Antibody substitutions against an HMA domain-containing protein

The surface this antibody Fv covers on its target, an HMA domain-containing protein, consists of two helices and their neighbouring loops. One helix offers several small and nonpolar residues, while the other is rich in charged side chains.

Target: MANITLTVKGMSCMGCVKSVKGVLEAIKGVSKVDVDLASGKTIIEYDAPIDVSVFEKAIDEAGFEVEQ

Starting antibody: VH: QVQLVESGGGVVRPGRSLRLSCAASGFTFSKSSMNWVRQAPGKGLEWVAYISYYDGETYYRDSVKGRFTISRDDSKNTLYLQMNSLRTEDTAVYYCARRGQAGDPVLPAPGAMDVWGLGTTVTVSS VL: DIVMTQSPLSLSVTPGEPASISCRSSQSPPSKDLGRYLDWYLQKPGHSPQLLIYLLDIRFSGVPDRFSGSGSGTEYTLKISRVEAEDVGVYYCMQNWNFPRTFGQGTKLEIK

The two are predicted to dock like this:
Amino acid sequence: MANITLTVKGMSCMGCVKSVKGVLEAIKGVSKVDVDLASGKTIIEYDAPIDVSVFEKAIDEAGFEVEQ
Amino acid sequence: QVQLVESGGGVVRPGRSLRLSCAASGFTFSKSSMNWVRQAPGKGLEWVAYISYYDGETYYRDSVKGRFTISRDDSKNTLYLQMNSLRTEDTAVYYCARRGQAGDPVLPAPGAMDVWGLGTTVTVSS
Amino acid sequence: DIVMTQSPLSLSVTPGEPASISCRSSQSPPSKDLGRYLDWYLQKPGHSPQLLIYLLDIRFSGVPDRFSGSGSGTEYTLKISRVEAEDVGVYYCMQNWNFPRTFGQGTKLEIK
Repeated sequence: MANITLTVKGMSCMGCVKSVKGVLEAIKGVSKVDVDLASGKTIIEYDAPIDVSVFEKAIDEAGFEVEQ
Repeated sequence: QVQLVESGGGVVRPGRSLRLSCAASGFTFSKSSMNWVRQAPGKGLEWVAYISYYDGETYYRDSVKGRFTISRDDSKNTLYLQMNSLRTEDTAVYYCARRGQAGDPVLPAPGAMDVWGLGTTVTVSS
Repeated sequence: DIVMTQSPLSLSVTPGEPASISCRSSQSPPSKDLGRYLDWYLQKPGHSPQLLIYLLDIRFSGVPDRFSGSGSGTEYTLKISRVEAEDVGVYYCMQNWNFPRTFGQGTKLEIK
């Protein structure tokens, strides 16, 4: 079980939070996604070897940006 | 000021090729994923192709796979659609459309087609 | 492919009256949250399409608050609380959770 924290820019409402959560949870091996609207803090728990670029691509494809 | 302008449409016979261009201005094209959408005369909208700015991955509707190629030249702020082996059912107005991004300072619309061109007409007839 | 079916295909509305357009998907999205990737577009006569609603229920910049989107499962709705003359055109839903992206057939709105 691994986890990573990313900061996601551009989420303006709970609908945006749900969208980011949805695209990340669709990734095979992801078990839990916790998204904080105010800070953009996104905690991803996963149990497979997944490169961070997979999460970054999913967030970008959802229309949001990863800070840094 | 954000603008997309298509060109390269025309009248061709079946089996021929055309290349459509879409000139972009007023936004950072190199950080924008792009779509082509078409509309046959008197008909509804039909999504055709998509290209990701992130990794260049492309997606197509089944009816154009193997015949159409979406591509981009970021140095020219231009999106392309190479259309080979054209068929009469490809007759349509072709639009390019930008995928919206959350970080856009003026038009945030993550994921959606937020900016559309004026369209260019392709007619495939014998 | 996911088929999006709109109803009605045409409607004629008296100015100031409400309108409702429905859109049904042939398949459920893989999750409730992915089902948020449902957009609405308007094509006014003689113009390119324009975005109205994205991520199910979020109004695009400049879209009046008399437009609202909703839905879940396979059923989605665009509502106009008070139709105005500038609302004439063809309305399309589009599912944006799966490739290929697919539009509904369109709903033509007219003023009577």

All structures and changes in binding described here are computed, not measured. Antibody residues are marked HC (heavy chain) or LC (light chain), and unmarked residues belong to the target. Numbering runs sequentially along each chain. The starting antibody is the first lead.

1. Problem: LC L34A shortens a CDR-L1 leucine resting on Gly22 and Val23. How well is this candidate predicted to bind? Solution: Probably less well than before. No reliable bound arrangement emerges, so the leucine may help seat the loop in its present surroundings.

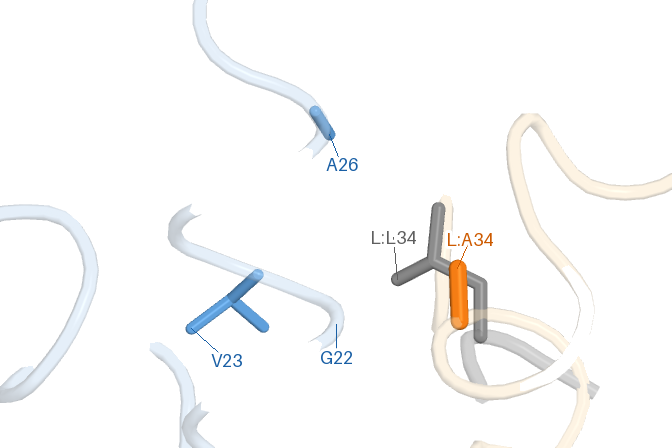
LC L34A beside Gly22, Val23 and Ala26, with the old side chain gray, the new one orange and target residues blue. Only one of the repeated predictions is pictured each time, with dashes for its possible hydrogen bonds; the text counts only contacts that most of the models share.

2. Problem: LC R36Y replaces a CDR-L1 arginine that lies against Gly15 and Lys18 and hydrogen-bonds to the Gly15 backbone. What is the effect on binding? Solution: Unfavourable: predicted binding suffers. The antibody's placement becomes uncertain. A rigid ring perhaps cannot reproduce arginine's flexible reach to the backbone.

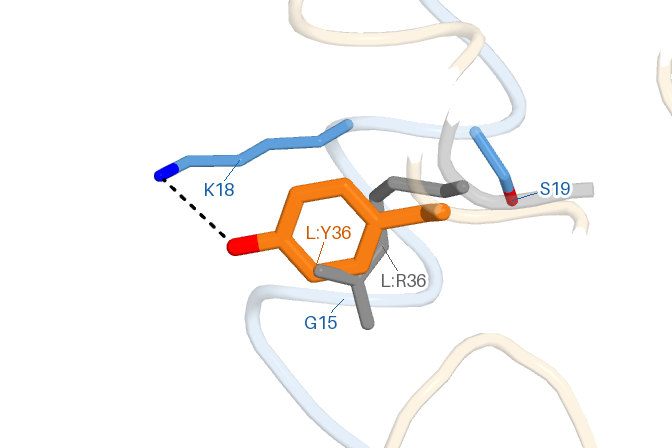
LC R36Y with Gly15, Lys18 and Ser19.

3. Problem: HC A102W enlarges a CDR-H3 alanine that touches Gly10 and Phe64 and shares a backbone hydrogen bond with Gly63. This would impair recognition: true? Solution: True, and the predicted loss is large. No dependable complex is found, suggesting that an indole cannot fit where the backbones meet.

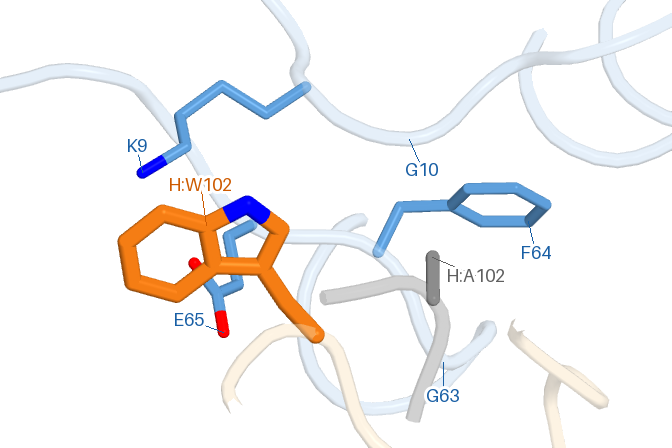
HC A102W, laid onto the earlier design's pose, near Gly10, Gly63 and Phe64.

4. Problem: LC L34Y puts an aromatic ring where leucine meets Gly22 and Val23. Would it be expected to raise or lower binding relative to the current lead? Solution: Lower it sharply, most likely. The binding geometry is unresolved, but tyrosine is plausibly too bulky so near the helix.

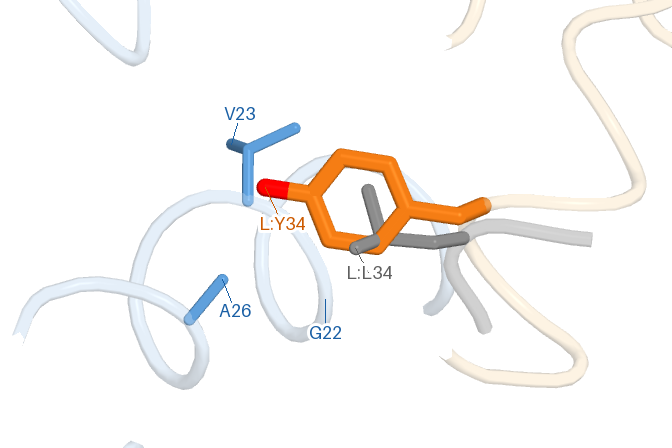
LC L34Y with Gly22, Val23 and Ala26.

5. Problem: HC Y53R replaces a CDR-H2 tyrosine that leans on Asp60 and hydrogen-bonds to it. Does this weaken or strengthen predicted binding? Solution: It strengthens predicted binding, and the candidate becomes the current lead. Arginine forms a salt bridge with Asp60, and HC Tyr54 gains contact with Glu56. Positive charge likely suits this acidic patch.

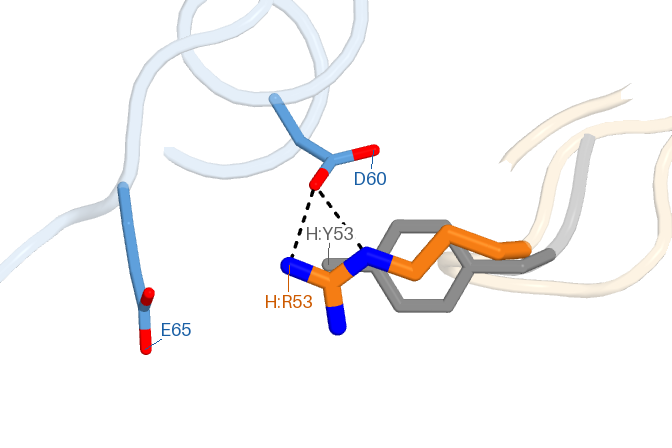
HC Y53R with Asp60 and Glu65.

6. Problem: HC R99K replaces a CDR-H3 arginine that salt-bridges Asp60 and Glu61, hydrogen-bonds to both backbones and rests against Glu61. What happens to computed affinity? Solution: Predicted affinity increases, and the substitution is kept. Lysine retains the backbone bonds and the Glu61 bridge. With nothing added, the contacts do not explain the gain.

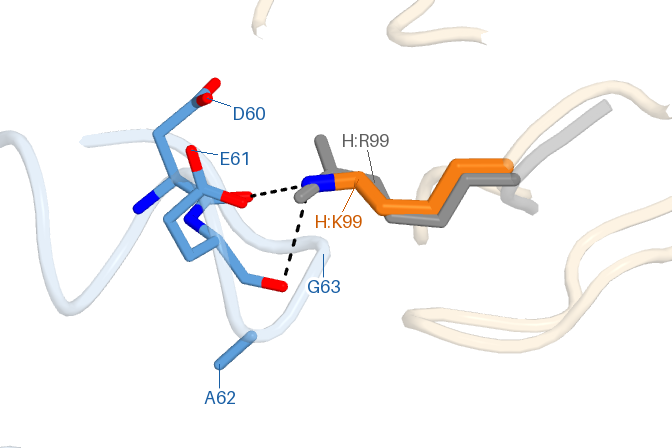
HC R99K with Asp60, Glu61, Ala62 and Gly63.

7. Problem: HC S52Y enlarges a CDR-H2 serine that only grazes Asp60 and Glu61. How well is this candidate expected to bind? Solution: Probably less well than the current lead. Tyrosine contacts Lys57, Asp60 and Glu61 and hydrogen-bonds to Asp60, but HC Tyr54 loses hold of Glu56 and Lys57. The new ring apparently displaces a useful neighbour.

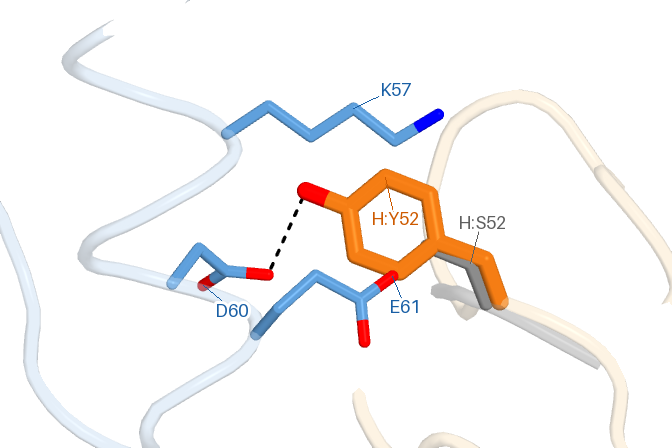
HC S52Y with Lys57, Asp60 and Glu61.

8. Problem: HC Y54L removes a CDR-H2 ring that spans Glu56, Lys57 and Asp60 and hydrogen-bonds to Glu56. How would you characterise the effect? Solution: Unfavourable: binding is expected to suffer. Leucine still meets Lys57 and Asp60 but misses Glu56, so tyrosine's length and hydroxyl probably matter.

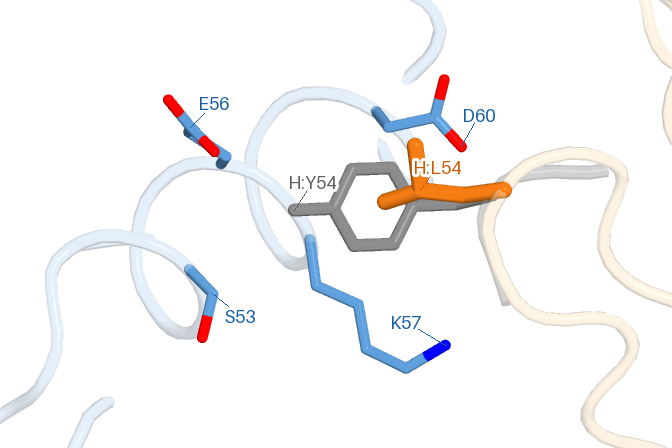
HC Y54L with Ser53, Glu56, Lys57 and Asp60.

9. Problem: LC Y37L replaces a CDR-L1 tyrosine that covers Ser19, Val23 and Ala62 and hydrogen-bonds to the Ser19 backbone. Recognition would be impaired: true? Solution: Not true; predicted recognition improves, giving a new lead. Leucine keeps only contact with Ser19, which LC Leu55 stops touching. The contacts leave the gain unexplained, though a smaller side chain may fit more easily.

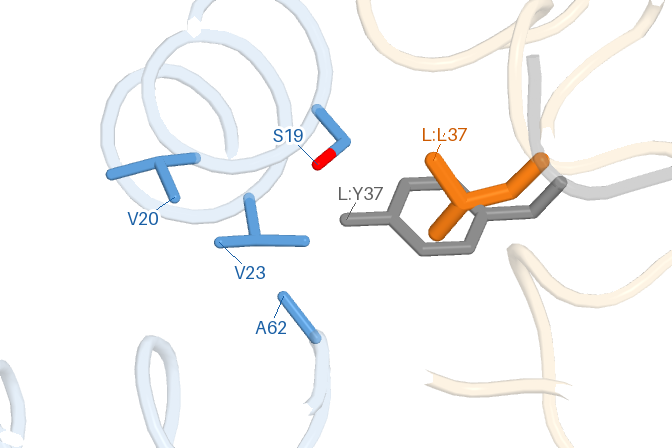
LC Y37L with Ser19, Val20, Val23 and Ala62.

10. Problem: HC S52Y is applied to the updated lead, whose serine brushes Lys57, Asp60 and Glu61. Is it predicted to raise or lower binding? Solution: Lower it, most likely. Tyrosine lies against Lys57 and Asp60, while Glu61 gains contact with HC Lys99 and a salt bridge to LC Arg101. However, HC Tyr54 again loses Glu56 and Lys57, which seems to outweigh these additions.

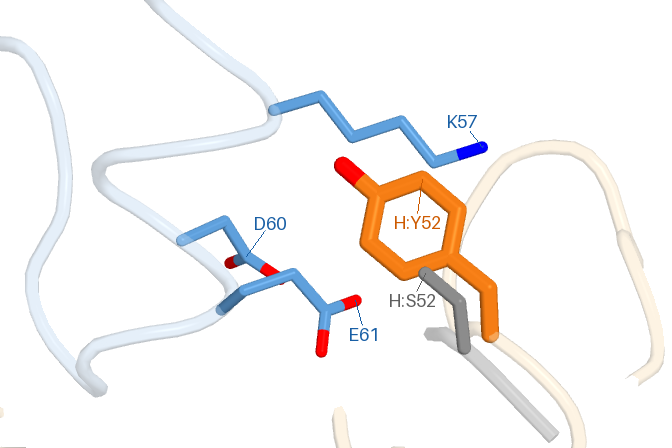
HC S52Y beside Lys57, Asp60 and Glu61.

11. Problem: HC K99R restores arginine where lysine bonds to the Asp60 and Glu61 backbones and salt-bridges Glu61. Does modelled binding weaken or strengthen? Solution: Neither; predicted binding is steady, and lysine stays. Arginine directs both its backbone bond and its salt bridge to Asp60. Lysine's earlier advantage may depend on the surrounding sequence.

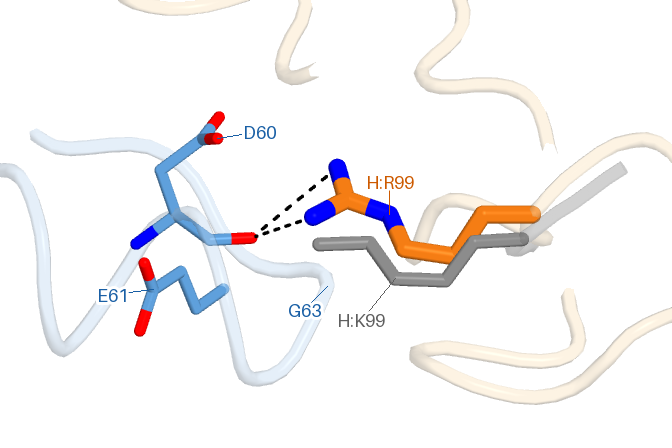
HC K99R with Asp60, Glu61 and Gly63.

12. Problem: HC A102L enlarges the alanine that touches Gly10 and Phe64 and bonds to Gly63. How is affinity expected to respond? Solution: Computed affinity decreases. Leucine keeps the first two contacts but loses the Gly63 backbone bond, although HC Gly111 gains one with Ala62. Extra bulk probably shifts the loop.

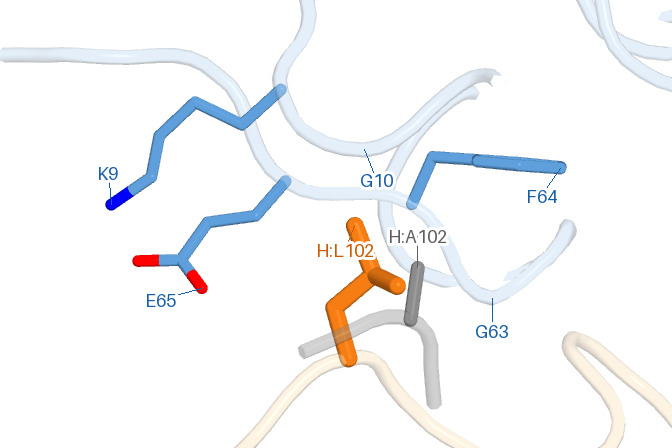
HC A102L with Gly10, Gly63 and Phe64.

13. Problem: HC Y50N shortens a CDR-H2 tyrosine that touches Glu61 and hydrogen-bonds to it. How well is this candidate predicted to bind? Solution: Probably about as well as the current lead, which stands. Asparagine makes no lasting target contact, suggesting that the tyrosine's interactions are dispensable.

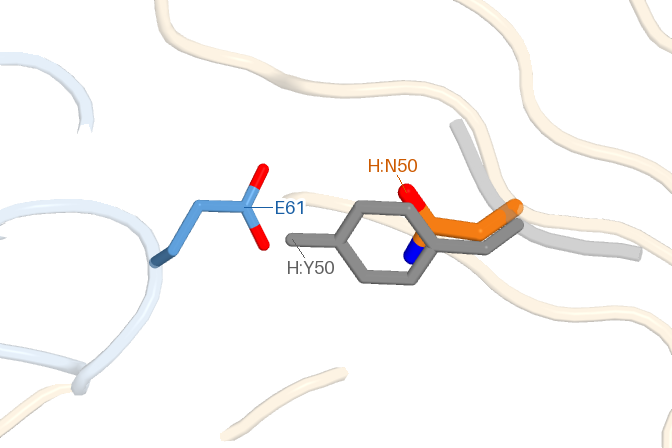
HC Y50N with Glu61.

14. Problem: HC S33T adds a methyl group to a CDR-H1 serine that skims Asp60. What is the effect on binding? Solution: Neutral: predicted binding is essentially unaltered, and serine stays. Threonine remains peripheral. Glu61 loses HC Tyr50 and trades its HC Lys99 salt bridge for close packing, apparently at little net cost.

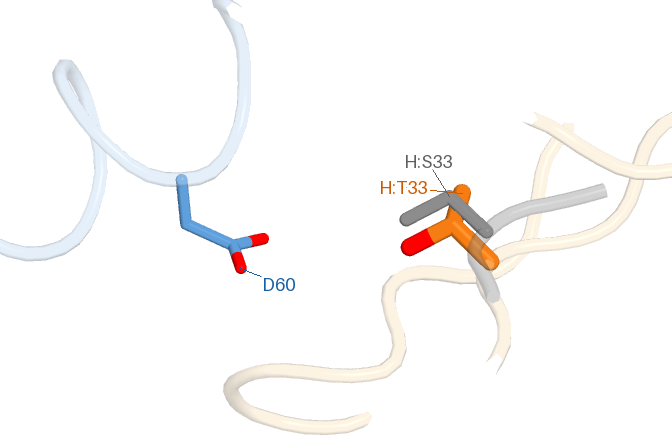
HC S33T with Asp60.

15. Problem: HC E57Y replaces a CDR-H2 glutamate salt-bridged to the target's Lys57. This would impair recognition: true? Solution: Not true; modelled recognition stays steady, and the current lead is retained. Tyrosine scarcely reaches Lys57. The bridge may be redundant, since HC Asp55 also pairs with that lysine.

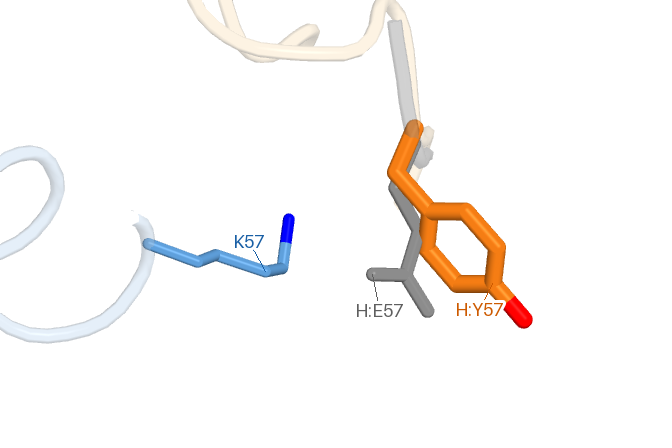
HC E57Y with the target's Lys57.

16. Problem: HC Y59G removes a CDR-H2 side chain in marginal contact with Lys57. Would it be expected to raise or lower binding? Solution: Neither; binding is predicted to be about the same, and tyrosine stays. Glycine has no persistent target contact. Glu61 loses HC Tyr50 and its HC Lys99 bridge and lies nearer the like-charged HC Glu57, while LC Leu55 regains Ser19. These shifts do not readily explain the neutral result.

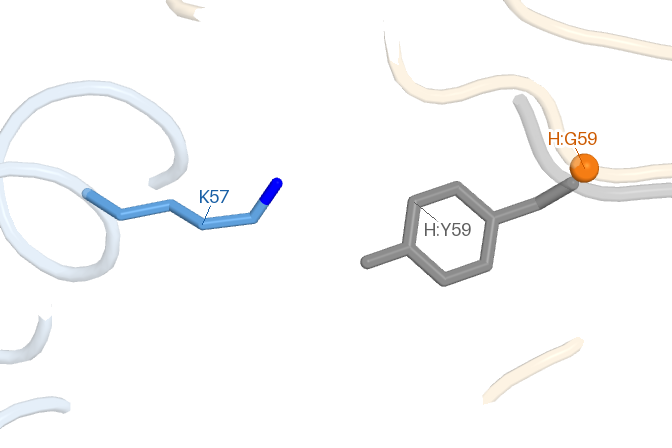
HC Y59G with Lys57.

17. Problem: LC L34A trims the leucine on Gly22 and Val23, now in a lead carrying HC Y53R, HC R99K and LC Y37L. Does modelled binding weaken or strengthen? Solution: It is predicted to strengthen, and the substitution is kept. Alanine only brushes Gly22, but LC Pro30 reaches Ala26, HC Arg53 adds a salt bridge to Glu65, and HC Lys99 settles against Glu61. The intervening substitutions may allow a reseating unavailable to the starting antibody, though none can be singled out.

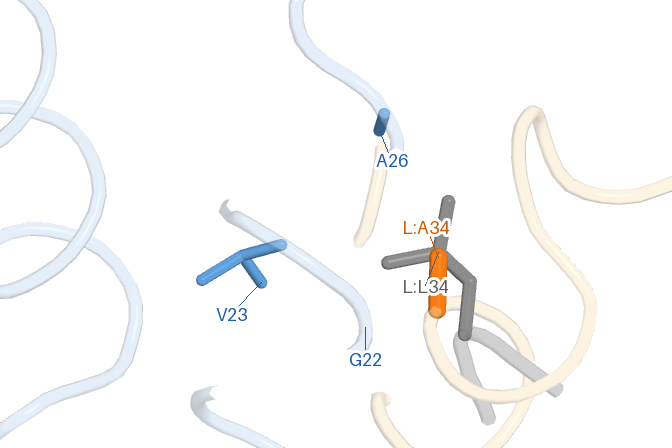
LC L34A with Gly22, Val23 and Ala26.

18. Problem: HC Y50K puts a positive charge where tyrosine touches and hydrogen-bonds to Glu61. What happens to computed affinity? Solution: Predicted affinity decreases greatly. The new lysine salt-bridges Glu61, but HC Lys99 loses that bridge and HC Asp55 loses packing against Lys57. HC Gly111 bonds to Ala62, LC Ser31 switches its hydrogen bond from Gly22 to Glu25, and LC Asp33 meets Lys21. Two lysines competing for one carboxylate may unsettle the whole interface.

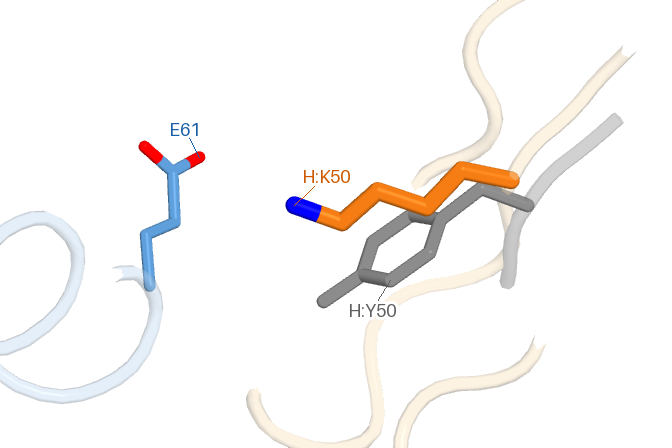
HC Y50K with Glu61.

The best design is candidate 17, combining HC Y53R, HC R99K, LC Y37L and LC L34A. Its predicted binding is far better than the starting antibody's, and its interface is modelled with confidence.

Final antibody: VH: QVQLVESGGGVVRPGRSLRLSCAASGFTFSKSSMNWVRQAPGKGLEWVAYISRYDGETYYRDSVKGRFTISRDDSKNTLYLQMNSLRTEDTAVYYCARKGQAGDPVLPAPGAMDVWGLGTTVTVSS VL: DIVMTQSPLSLSVTPGEPASISCRSSQSPPSKDAGRLLDWYLQKPGHSPQLLIYLLDIRFSGVPDRFSGSGSGTEYTLKISRVEAEDVGVYYCMQNWNFPRTFGQGTKLEIK

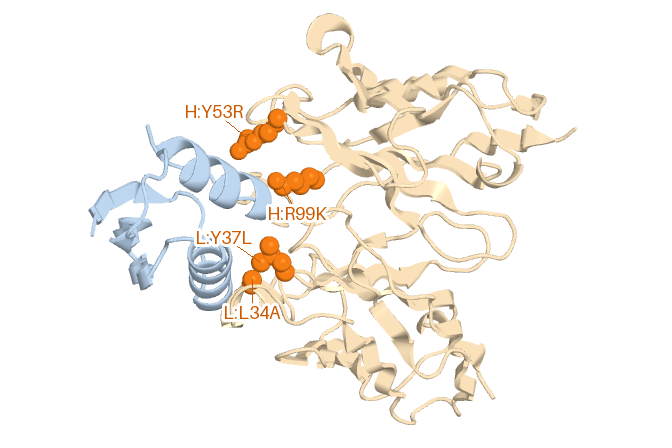
The final complex, with the target pale blue, the antibody pale orange and side chains that differ from the start as orange spheres.

On the target's charged face, the predictions favour arginine at HC 53 for Asp60 and Glu65, lysine or arginine at HC 99 beside Asp60 and Glu61, and tyrosine at HC 54 to reach Glu56. They favour small residues at HC 52, beside that tyrosine, and at HC 102, where the backbone meets Gly63. HC 33, 57 and 59 tolerate the substitutions tried.

Along the other helix, they favour arginine at LC 36 and leucine over tyrosine at LC 37. Alanine at LC 34 is preferred with the other retained substitutions present, but not alone. They argue against tyrosine at LC 34, bulk at HC 52 or HC 102, and a competing lysine at HC 50, even where the new side chain adds contacts of its own.